A lone tryptophan, set where a helix ends and turns through a short loop into a strand, marks this site on a thiamine-binding protein domain-containing protein from Thermotogota.

Target: MPKVTVSIKVIPAVEDGRLHEVIDRAIEKISSWGMKYEVGPSNTTVEGEFEEIMDRVKELVRYLEQFAKRFVLQLDIDYKVGGITIEEKVSKYR

Starting antibody Fv: VH: QVQLQQWGAGLLKPSETLSLTCGVYGEYTSIISDSWVRQPPGKRLEWIGEIKRSGGTEYHPSLKSRVTISLDMSKNQFSLNLTSVTAADTAVYFCARNNFRQGRRIDPWGQGTLVTVSS VL: DIQMTQSPSFVSASVGDRVTITCRASQGKSYVVAWYQQKPGKAPKLVIYADDKLDSGVPSRFSGSGSGTEFTLTISSLQPEDFATYYCQHNSDIPSFGQGTKLEIK

In silico complex, binder last:
Amino acid sequence: MPKVTVSIKVIPAVEDGRLHEVIDRAIEKISSWGMKYEVGPSNTTVEGEFEEIMDRVKELVRYLEQFAKRFVLQLDIDYKVGGITIEEKVSKYR
Amino acid sequence: QVQLQQWGAGLLKPSETLSLTCGVYGEYTSIISDSWVRQPPGKRLEWIGEIKRSGGTEYHPSLKSRVTISLDMSKNQFSLNLTSVTAADTAVYFCARNNFRQGRRIDPWGQGTLVTVSS
Amino acid sequence: DIQMTQSPSFVSASVGDRVTITCRASQGKSYVVAWYQQKPGKAPKLVIYADDKLDSGVPSRFSGSGSGTEFTLTISSLQPEDFATYYCQHNSDIPSFGQGTKLEIK
């Protein structure tokens, strides 16, 4: 299975005072997966094999239930035959 | 630089509770958790569990029923309680900080405490 | 549940030698590995994180590589202070350490 990147954006349906709490919990969980990742201003991008990332996304959904009764989870999947990495996408801007 | 120092009793009898405390000194930044790791004599390192600033905990499944990790934000300390100890719990116990930027990095580590459970 | 298997368990080498230590994860192809050095009576010290990134202050003779389920730590020119036990660490939920590789002077 090729490496892909998945950018994950969590949009919780909660009061303003709790918004960052839920987002911080999501970032904590994603960071604990042990995959390469970068936290961006609008989302968190993870690099790995597609099936393993998607299993983790399902885990993230179940985890977030503890903190929000409703949320939108947006995924941007950058899939390339032969694979793609975070470094490959951003290296020329660094 | 963050430094960790740990303390607690190192000699226990079977069925007692192991209790260790780790103090955190220095700068604090980034997404982190504070953890306990043990090393039985001559064996590999074994992760026990961790606690996040949010108070959330994660424990190794084989120890979950006996372990509690607690955080005292006011003293900048965290602790390990392991109940109902046996000889199998004899090990050097380390506290250690986990930083999650670009994968788990376990650094720094406390100095270690040899815990011996007598027969 | 991820198990880490290191090879070799033991290396006898001379100062100046190149040494390579390998670590294999039982499953999981997306996860990164860290490498630790431990001297007798001391806590482990981080050497490499995220497969191939040197921790601050670690000499450039240390390098890491690998992906998927196989990872290596290489010391390009062994120094006296490098004799220690080395552990890999894999994380997919519960950190898992290899059994260690003891590197000693010939």

All structures and binding changes here are a computational model's predictions, not measurements. Antibody residues carry VH or VL and are numbered sequentially along each chain; other residues are the target's. Each variant is made from, and compared with, the best so far, called the working design.

What does VL S30N do in CDR-L1? The serine rests against M35, G48 and E52, and hydrogen-bonds to E52 and the E49 backbone. The modelled interaction gets far weaker, and no reliable placement emerges. Asparagine may be unable to reproduce the short hydroxyl's bonding geometry here.

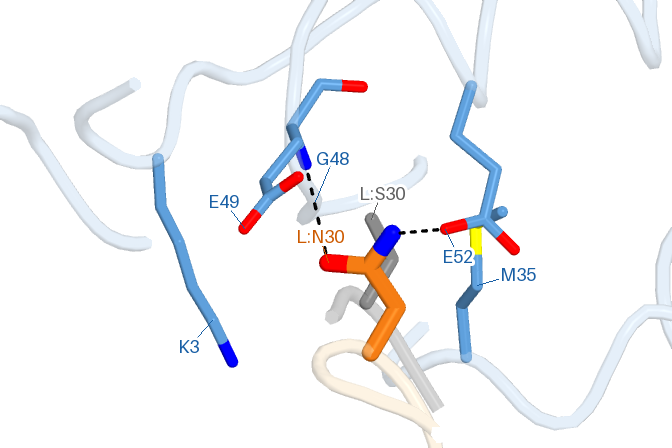
VL S30N near M35, E49 and E52, with the old side chain gray, the new one orange and target residues blue. Each close-up shows one of several predicted models, with close polar atoms joined by dashes; some don't hold up in repeat predictions, and the text doesn't count them.

How do VL V32Y and VL N91H fare together? The valine lies against K36 and bonds backbone to backbone with G34, while the asparagine grazes S32, W33 and G34. The pair ranks about level and is not kept. In a shifted pose, the tyrosine meets K36, both new residues contact Y37, and the histidine bonds to the S31 backbone. VL S30 loses its hold on M35, G48 and E49, perhaps cancelling the gains.

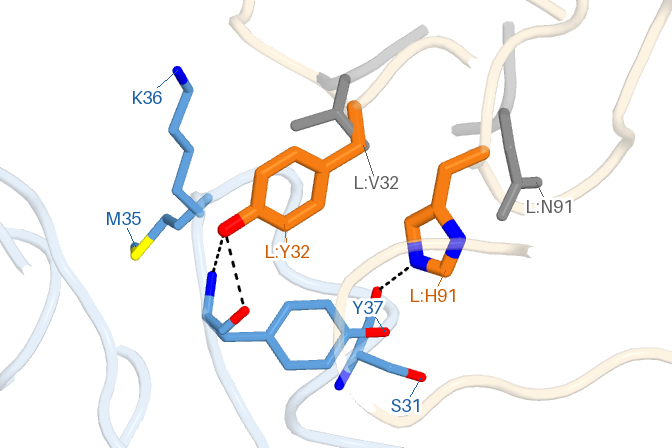
VL V32Y and VL N91H near S31, K36 and Y37, with the old binder laid onto the new pose.

What follows from VL D93L in CDR-L3? The aspartate forms a salt bridge with R56, close to the like-charged E59. The calculation strongly disfavors the mutation and cannot settle on a pose. Losing the bridge probably costs more than escaping the repulsion saves.

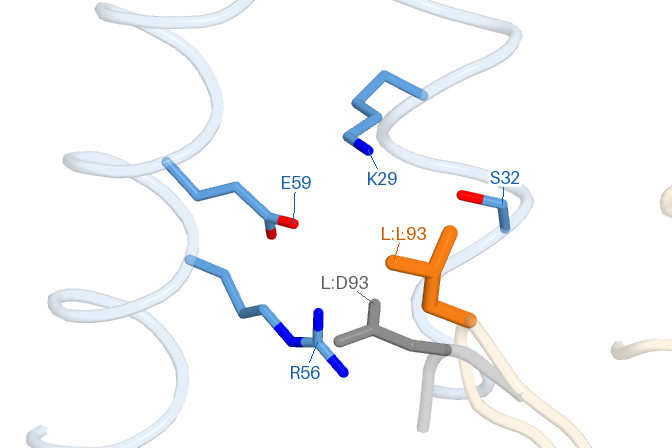
VL D93L near R56 and E59, laid onto the earlier design's pose.

What about VH Q102A with VL S30Y? The glutamine only brushes Y37, whereas the serine bonds to E49 and E52. This variant is predicted to bind far more weakly, with no dependable pose. A ring could crowd the serine's niche, but neither mutation is tested alone.

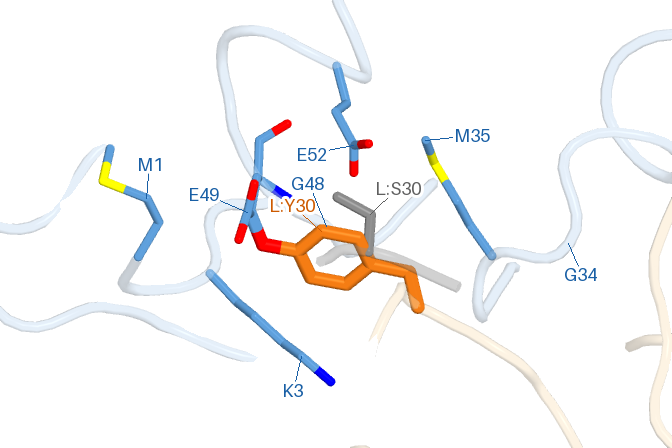
VL S30Y beside M35, G48, E49 and E52.

How does the site respond to VL K29Y? This CDR-L1 lysine leans on E49. Tyrosine is predicted to destabilize the complex greatly, leaving its arrangement uncertain. A positive charge may suit the acidic patch of E49 and E52, even without a salt bridge.

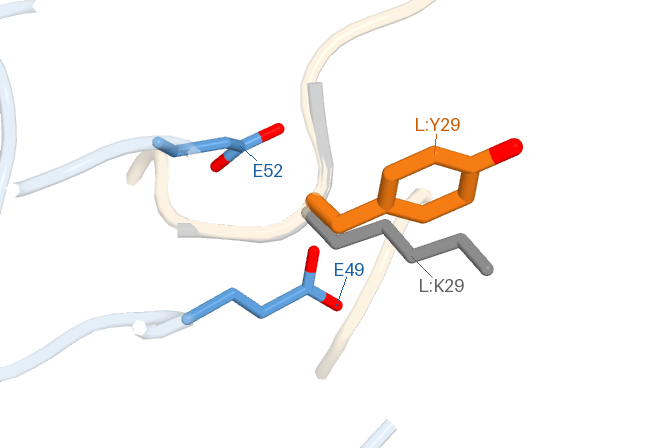
VL K29Y near E49 and E52.

What is the effect of VL D51F in CDR-L2? The aspartate makes only glancing contact with K36. The variant ranks far lower and yields no trustworthy pose. So faint a contact hardly explains this, though losing a negative charge near the lysine could contribute.

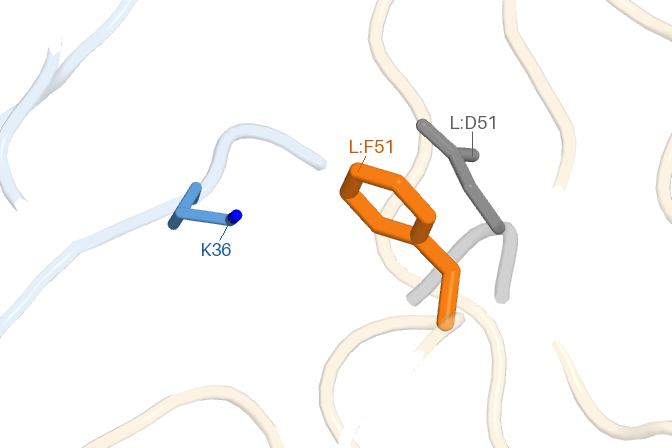
VL D51F near K36.

What happens with VH R101F in CDR-H3? The arginine just reaches Y37. Predicted binding is essentially unchanged, and the working design stands. Phenylalanine also only skims Y37, suggesting that this position contributes little.

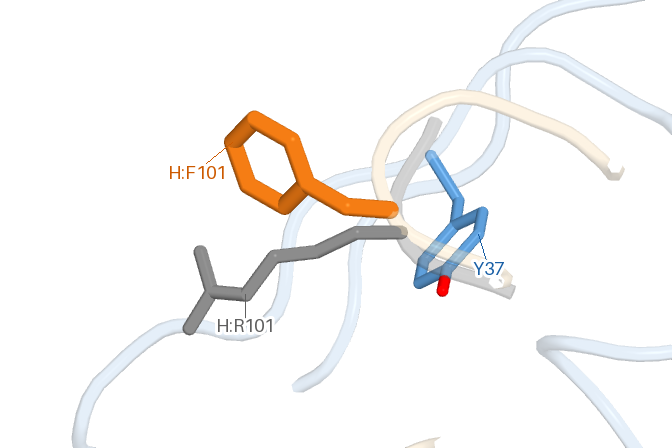
VH R101F near Y37.

And VL D93Y? It replaces the aspartate that pairs with R56 near E59. The modelled interaction becomes much weaker, with no convincing placement. Tyrosine can hydrogen-bond but, like leucine, is bulkier and uncharged, so a small acid appears to suit this spot.

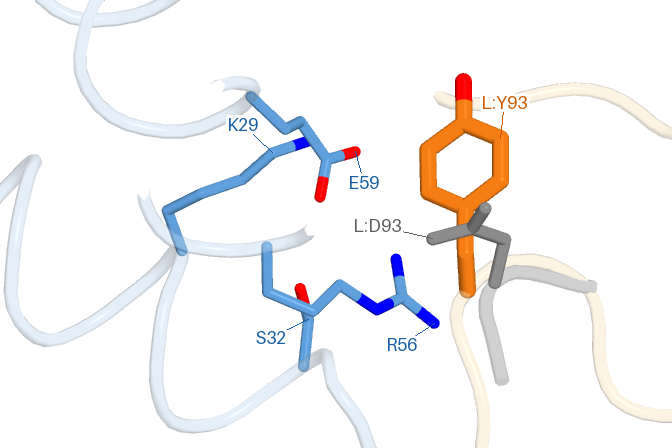
VL D93Y near R56 and E59, laid onto the earlier design's pose.

What comes of VH F100L in CDR-H3? The phenylalanine sits against S31, and its backbone bonds to Y37. The variant is predicted to bind far more tightly and becomes the working design. Leucine keeps both contacts and adds E28, while VH I31 now meets I27 and VL Y31 loses its bond to R56. The smaller side chain probably lets the antibody settle better against the helix.

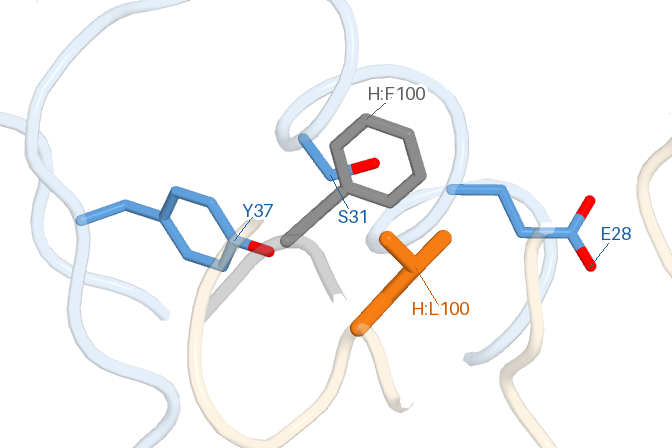
VH F100L among E28, S31 and Y37, with the old binder laid onto the new pose.

What do VH I31L and VH K52N do together? The CDR-H1 isoleucine touches I27, and the CDR-H2 lysine lies along E28. The calculation favors the pair, and both are carried forward. Leucine stays on I27, asparagine adds a hydrogen bond to E28, and VH R104 now contacts and bonds to S31. VH S54 gives up packing with R25 and a bond to E28. Better-placed hydrogen bonds may explain the gain, but neither mutation can be credited alone.

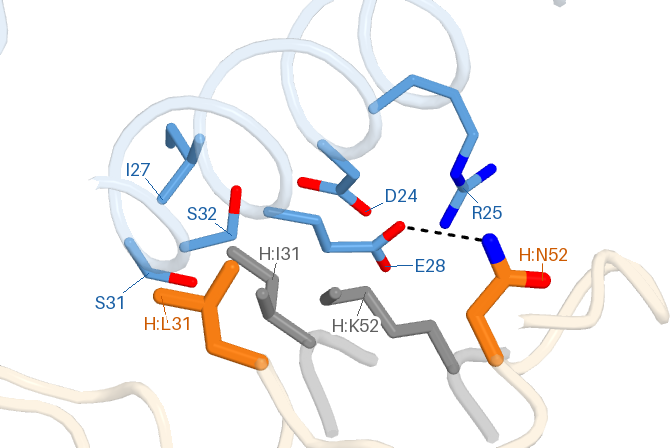
VH I31L and VH K52N near D24, I27 and E28.

Where does VL S30T with VL N91Q lead? The serine contacts M35 and G48 and bonds to E52 and the E49 backbone; the asparagine grazes S31, S32 and G34. The variant ranks lower and is dropped. Threonine keeps the E52 bond but loses M35 and the backbone bond, while glutamine remains peripheral and VL D51 meets K36. The added methyl may disturb the fit, although the two effects cannot be separated.

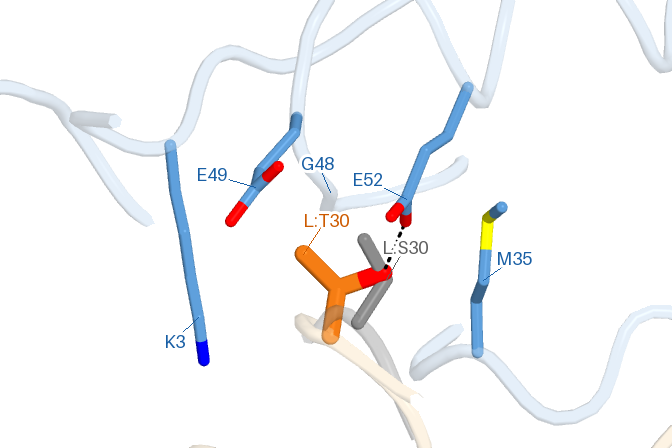
VL S30T near M35, G48, E49 and E52.

How does VL N91W fare? The asparagine is at the fringe of S31, S32 and G34. The mutation is predicted to destabilize the complex and is set aside. Tryptophan presses on S32 and makes a backbone bond with G34, and VH gains contacts with V39, R25 and Y63. However, VL S92 loses its bond to the W33 backbone. The large ring may strain the loop, but the contacts do not clearly explain the result.

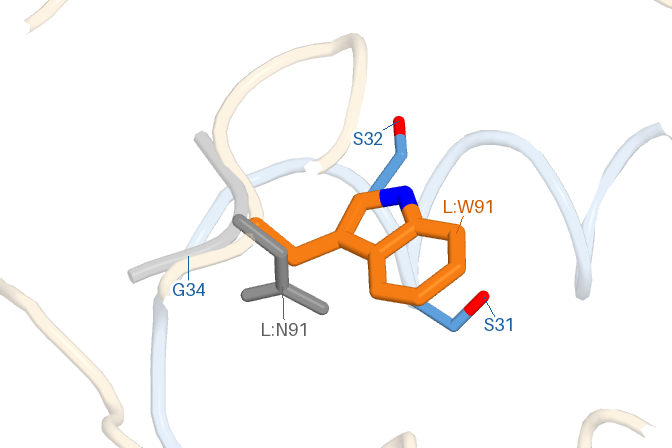
VL N91W near S31, S32 and G34.

What about its neighbor, with VL S92K? The serine hydrogen-bonds to R56 and the W33 backbone. The modelled interaction gets stronger, making this the working design. Lysine lies across W33 and G34 and forms a salt bridge with E52, though it nears the positive R56. VH L31 gains V39 and VH R104 bonds to the S31 backbone, while VL S30 loses its E49 bond. The lysine's hydrocarbon stem and charged tip probably outweigh the repulsion and lost bonds.

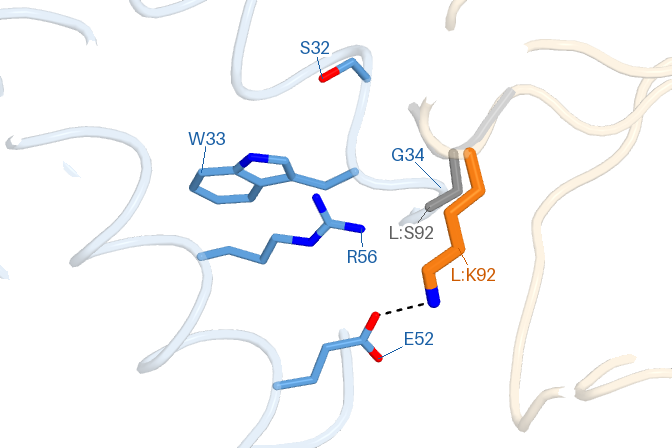
VL S92K among W33, G34, E52 and R56.

What does VL N91H do by itself? The asparagine still only brushes S31, S32 and G34. The calculation shows no real preference, so asparagine stays. Histidine makes the same faint contacts, apparently fitting without adding anything.

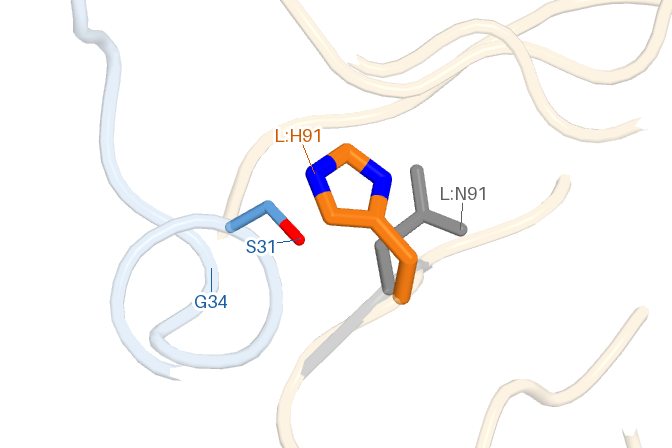
VL N91H near S31 and G34.

What is the result of VL S30Q? By now the serine merely grazes G34 and E52. The variant ranks about the same and is not adopted. Glutamine reaches lightly toward more of the surface, including K3, M35 and E49. The position may have become tolerant because the serine's earlier bonds are gone, with VL K92 now engaging E52.

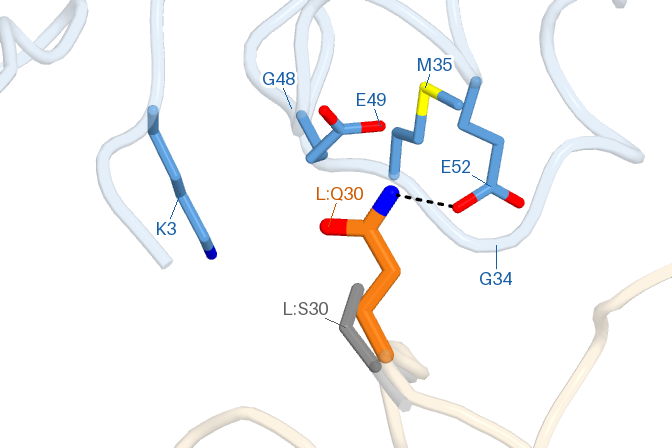
VL S30Q near K3, M35, E49 and E52.

Which design comes out best overall? It carries VH I31L, VH K52N, VH F100L and VL S92K, ranks far above the start, and has a confidently predicted interface.

Final design: VH: QVQLQQWGAGLLKPSETLSLTCGVYGEYTSLISDSWVRQPPGKRLEWIGEINRSGGTEYHPSLKSRVTISLDMSKNQFSLNLTSVTAADTAVYFCARNNLRQGRRIDPWGQGTLVTVSS VL: DIQMTQSPSFVSASVGDRVTITCRASQGKSYVVAWYQQKPGKAPKLVIYADDKLDSGVPSRFSGSGSGTEFTLTISSLQPEDFATYYCQHNKDIPSFGQGTKLEIK

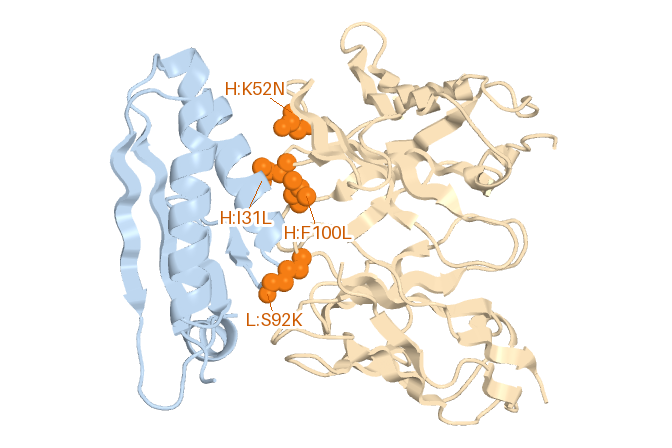
The final complex, with the target pale blue, the binder pale orange and side chains that differ from the start as orange spheres.

So what does this target want from a binder? Along the helix and strand, the predictions favor moderate aliphatic side chains: VH L100 against E28, and VH L31 against D24, I27 and V39. Hydrogen-bonding groups surround them, with VH N52 on E28, VH S54 on R25, VH R104 on S31 and VH Q102 on the V39 backbone. Around the W33 turn, the predictions favor VL V32 packing along the loop and complementary charges: VL K92 reaching over W33 to E52, VL D93 facing R56, and VL D51 facing K36.

The calculation disfavors trading the charges at VL 29, 51 or 93 for bulky neutral groups, placing tryptophan at VL 91, or keeping phenylalanine at VH 100. It also favors leaving VL S30 alone wherever that serine bonds to E49 and E52.